Engineer: This site mixes exposed hydrophobic side chains and strand backbone with loops bearing both lysine and glutamate. How does a nanobody cover the greasy parts while satisfying the polar ones? The target is a TonB C-terminal domain-containing protein from Gammaproteobacteria.

Target sequence: MRKLVSLSILSVFVMSCASLKPNETTQAFAEEPIRYIDLTADSKMDLIERYWVVIKSADPKYPVDAARRGLSGCVDFIVAIDSNGTLSGFKIKKSYPEGVFDKSAAAALNRWKWSASKDNIENTPVLTTTQLNFMVSNSKNKAETEKQCDFSHI

Starting nanobody: QVQLVESGGGLVQAGGSLRLSCAASGYTDSIYFMGWFRQAPGKEREGVAAMDTGDGQPLYADSVKGRFTISRDKGKNTVYLQMDSLKPEDTATYYCAASSWQGLFGPLDQWGQGTQVTVSS

Analyst: All structures and outcomes here come from computation, not from experiment. Numbering runs sequentially along each chain, without an antibody scheme. Initially, CDR3 makes most of the contacts, lying against the target's strand from S88 to K91.

Engineer: What happens with L59I in CDR2 and G103R in CDR3?

Analyst: The pair brings a large predicted loss. Binder L59 has no stable contact, and G103 only grazes target S88, G89 and F90. The variant cannot be placed with confidence. Arginine may crowd the strand, but the two effects are inseparable.

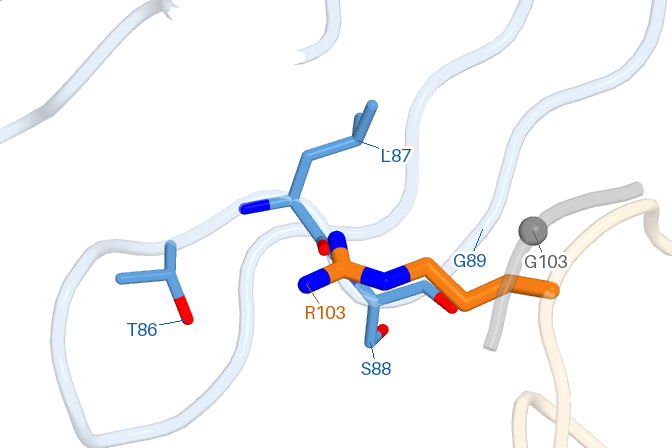
G103R overlaid on the earlier pose near target S88 and G89, with the old residue gray, the new one orange and the target blue. The close-ups each come from a single predicted structure, whose polar contacts are dashed; the text counts only contacts that most of the models share.

Engineer: And W101H with G103H, both in CDR3?

Analyst: A large predicted loss, with no reliable pose. Binder W101 covers target I78, V79, A80, G89, F90, K91 and L127. Histidine is smaller and more polar, perhaps a poor match for this mostly hydrophobic patch, though the added bulk at 103 could also be responsible.

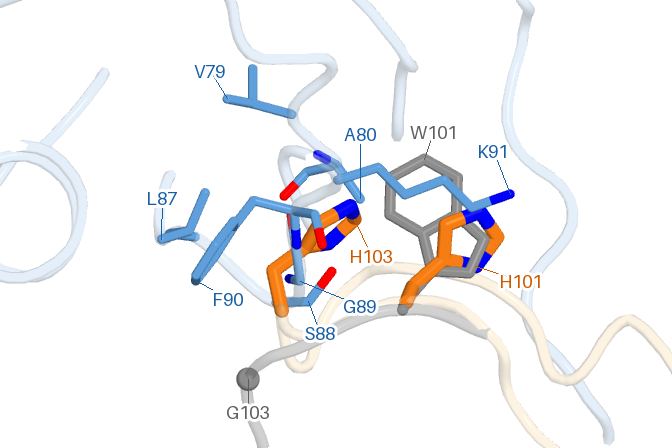
W101H and G103H overlaid on the earlier pose near target V79, A80 and L87 to K91.

Engineer: What about W101F alone?

Analyst: The prediction is essentially unchanged, so the starting design remains the incumbent, the best so far. Phenylalanine keeps most of the patch but gives up target V79 and A80. The pose shifts, and binder G106 loses its backbone hydrogen bond to target S88. A smaller nonpolar ring seems adequate.

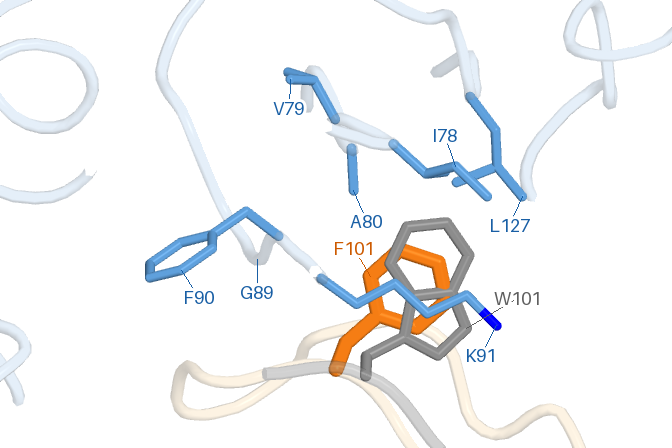
W101F beside target I78, V79, A80, G89, F90, K91 and L127.

Engineer: How does P107L in CDR3 fare?

Analyst: It is a predicted loss. Proline rests against target Y36 and A80, whereas leucine yields no dependable pose. Both are nonpolar, so proline's compact shape or its restraint on the backbone probably matters.

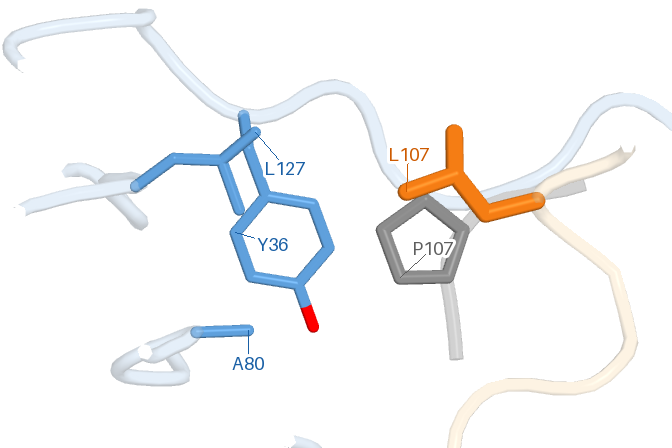
P107L beside target Y36, A80 and L127.

Engineer: Suppose CDR3 takes Q102Y and L104Y.

Analyst: That gives a predicted gain, and both enter the incumbent. Y102 keeps glutamine's packing and backbone hydrogen bond with target F90 and also reaches L20, plausibly through its broad ring. L104 brushes target S88, while Y104 has no lasting contact. Binder F105 adds contact with target I34 and a hydrogen bond to Y36, and framework E44 meets target E32, though W101 and P107 leave A80. Neither substitution can take sole credit.

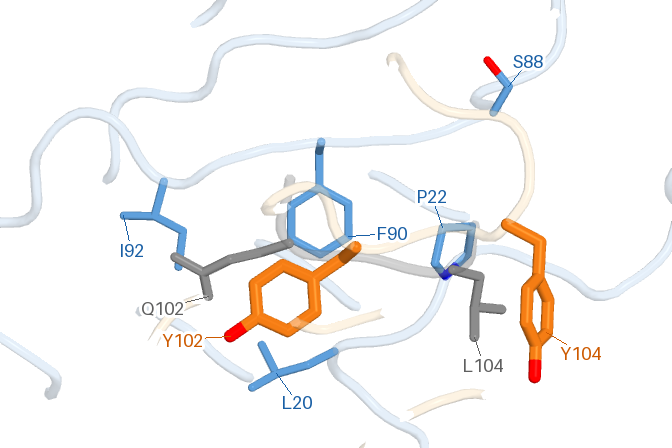
Q102Y and L104Y with target L20, P22, S88, F90 and I92.

Engineer: What does W101F do in this background?

Analyst: Here it produces a predicted gain and is carried forward. F101 holds target I78, F90 and K91, dropping V79, G89 and L127. Binder S100 now packs against K91, while D109 loses its salt bridge to that lysine. The contacts don't readily explain the gain, but the earlier neutral result suggests that the ring's value depends on its neighbours.

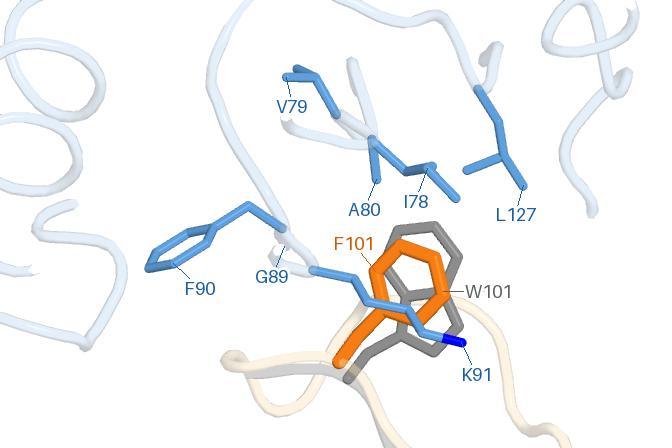
W101F in the tyrosine-bearing design, beside target I78, V79, A80, G89, F90, K91 and L127.

Engineer: And F33E in CDR1?

Analyst: The predicted loss is large. Binder F33 has no consistent target contact, and glutamate merely skims target K21. Binder S100 loses its packing on K91 and F105 its bond to Y36, although D109 regains its salt bridge. The phenylalanine may support the binding loops from within, which a charged group would do poorly.

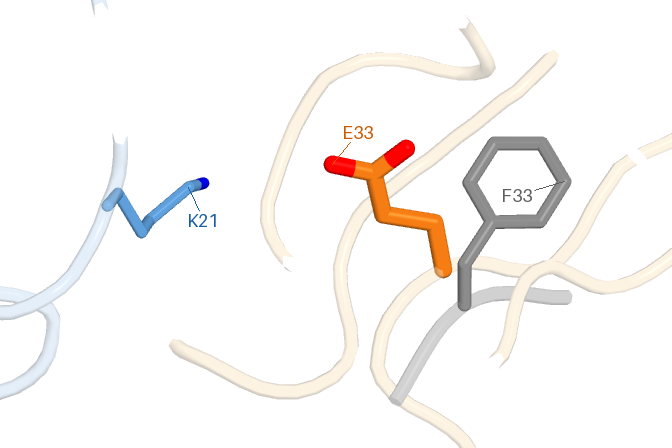
F33E near target K21.

Engineer: What comes of Y102R in CDR3?

Analyst: A predicted loss. Arginine preserves the contacts with target F90 but loses L20. The pose moves, and binder D52 loses its salt bridge to target K21. An uncharged ring seems better suited to this spot than a flexible cation.

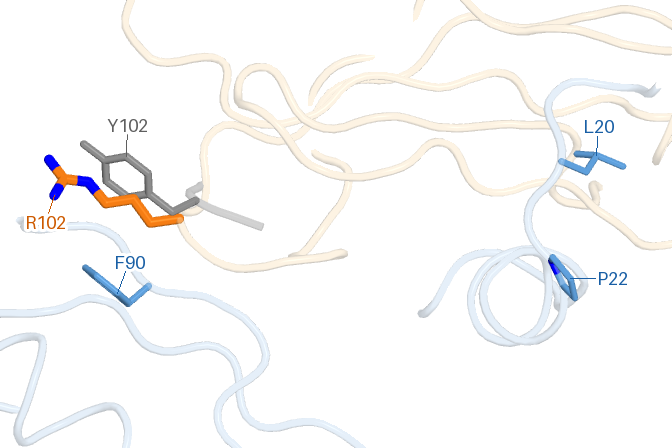
Y102R beside target L20, P22 and F90.

Engineer: How about P107L on the current incumbent?

Analyst: This time it causes a large predicted loss. Proline now lies against target Y36 and L127, and leucine again leaves the pose uncertain. A loss in both backgrounds strengthens the case that this loop relies on proline's geometry.

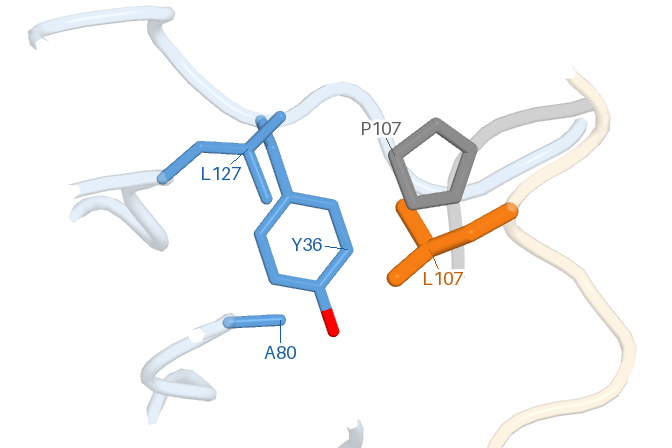
P107L in the updated design, beside target Y36, A80 and L127.

Engineer: Does G56S in CDR2 matter?

Analyst: It makes no appreciable predicted difference, and the incumbent stays. Glycine only brushes target K21, and serine makes no steady contact. This peripheral position apparently has room for a small side chain.

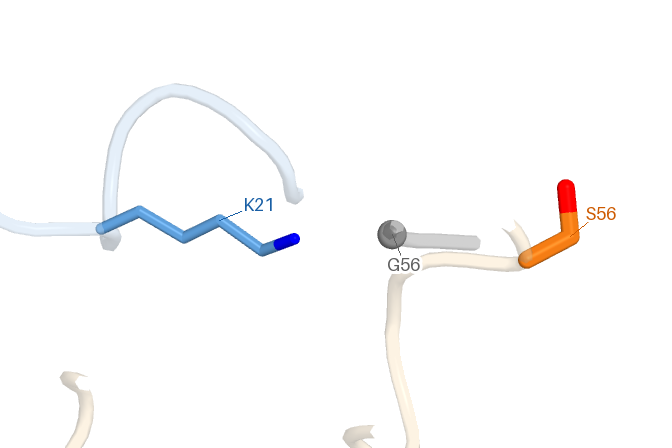
G56S near target K21.

Engineer: And L59F, also in CDR2?

Analyst: That variant shows a predicted loss. In the incumbent, binder L59 packs against target F29, which phenylalanine hardly reaches. Binder F105 also loses its bond to Y36. Two aromatics need the right geometry to pack, and leucine probably fits this space more easily.

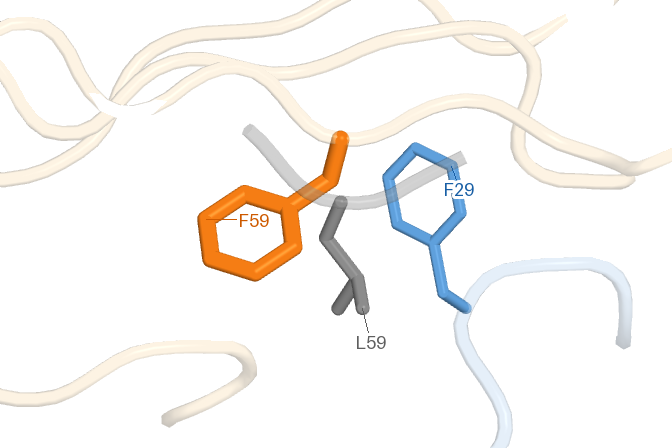
L59F beside target F29.

Engineer: What about A50Y in CDR2 with F105V in CDR3?

Analyst: Together they give a large predicted loss. Y50 keeps alanine's contact with target F29 and adds a hydrogen bond to the backbone of A30. However, F105 spans target T25, Q27, A28, F29 and I34 and bonds to Y36, whereas valine touches only A30. Losing that coverage is a plausible cause, but crowding by Y50 cannot be excluded.

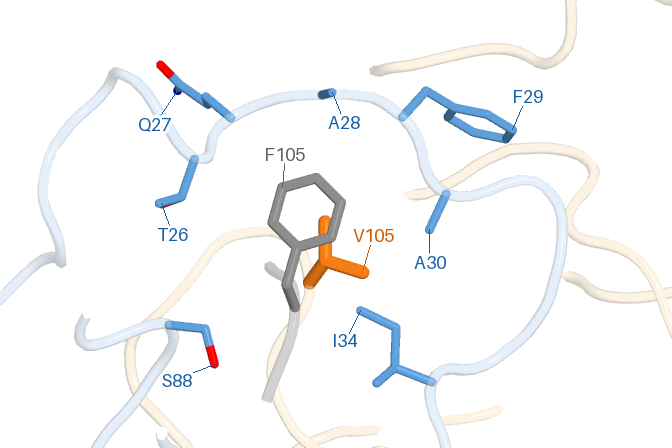
F105V with target T26 to A30, I34 and S88.

Engineer: Where does D52W in CDR2 lead?

Analyst: To a predicted loss. Aspartate's salt bridge with target K21 disappears, and tryptophan finds no stable partner. The pose shifts, separating binder L59 from target F29 and binder A61 from target A30. Charge pairing appears more useful here than hydrophobic bulk.

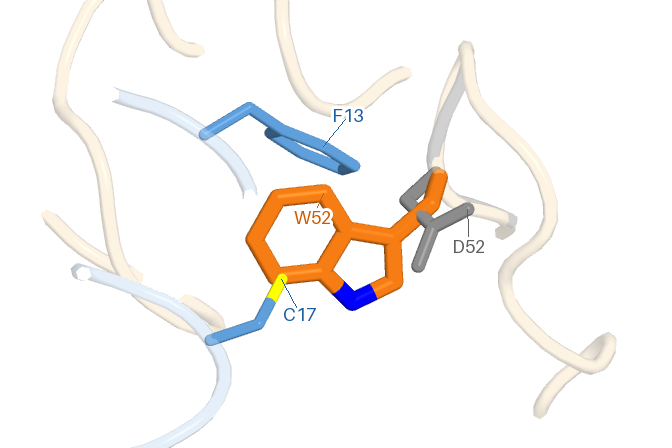
D52W with the old binder overlaid on the new pose, near target F13 and C17.

Engineer: And D109E in CDR3?

Analyst: It yields a predicted gain and joins the incumbent. D109 has no steady contact in this background, while E109 forms a salt bridge with target K91. Several losing variants restore the aspartate bridge but give up binder S100's packing on K91. Glutamate's extra methylene may let both contacts coexist.

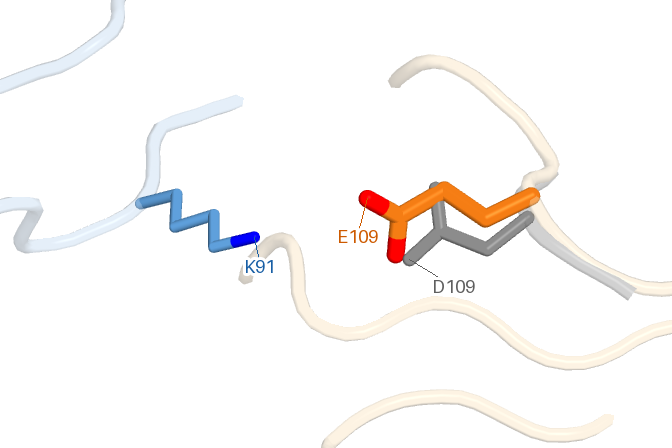
D109E beside target K91.

Engineer: What follows from S100Q and G103A in CDR3?

Analyst: A large predicted loss. Serine hydrogen-bonds to target K91 and packs against it, while glutamine scarcely touches it. Alanine still grazes target S88 and G89 but loses glycine's light contact with P22. Framework contacts with target F29, A30 and E32 also go. Either larger side chain might disturb the loop's seating.

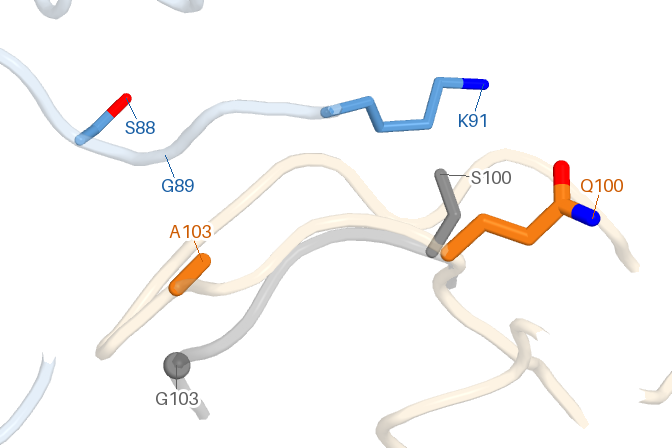
S100Q and G103A with the old binder overlaid on the new pose, near target S88, G89 and K91.

Engineer: And G103E by itself?

Analyst: Alone, it brings a large predicted loss. Glycine lightly touches target P22, S88 and G89, and glutamate leaves no trustworthy pose. Every variant replacing this glycine fares badly, though only this one isolates it. The loop probably needs either the clearance or a backbone shape that glycine permits.

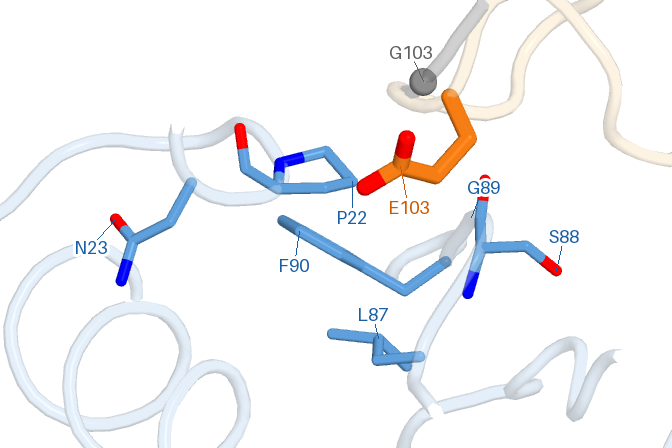
G103E overlaid on the earlier pose near target P22, N23 and L87 to F90.

Engineer: Which design comes out best overall?

Analyst: The one carrying W101F, Q102Y, L104Y and D109E, a large predicted gain over the start, with a confidently modelled interface.

Final nanobody: QVQLVESGGGLVQAGGSLRLSCAASGYTDSIYFMGWFRQAPGKEREGVAAMDTGDGQPLYADSVKGRFTISRDKGKNTVYLQMDSLKPEDTATYYCAASSFYGYFGPLEQWGQGTQVTVSS

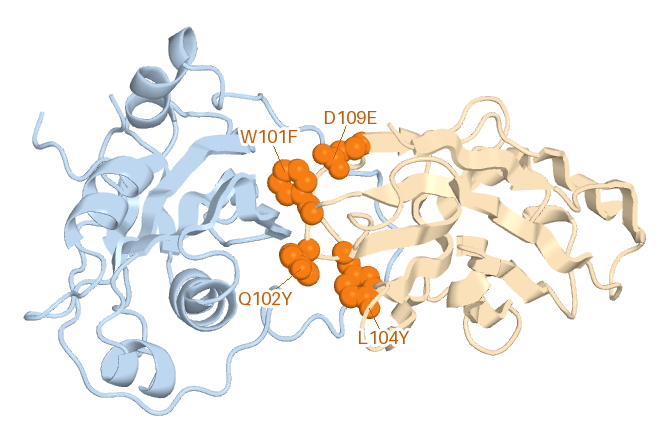
The final complex, with the target pale blue, the binder pale orange and the side chains differing from the start as orange spheres.

Engineer: So what does this target want from a binder?

Analyst: The predictions favor a CDR3 that hydrogen-bonds to the backbone at target S88 and F90 and covers the nearby hydrophobic surface. On the binder, that means phenylalanine at 101 against target I78, F90 and L127, tyrosine at 102 reaching L20, glycine at 103, and proline at 107 against Y36. Target F29 is surrounded by binder F37, A50, L59 and F105, while framework residues 47, 60 and 61 pair with that target loop's backbone. The target's lysines favor acidic partners, binder D52 for K21 and E109 for K91, with S100 also holding K91.

The predictions argue against replacing binder G103 or P107, putting charge at 33 or arginine at 102, and placing bulky aromatics at 52 or 59. Even a binder residue with little direct contact, such as F33 or G103, can be costly to change.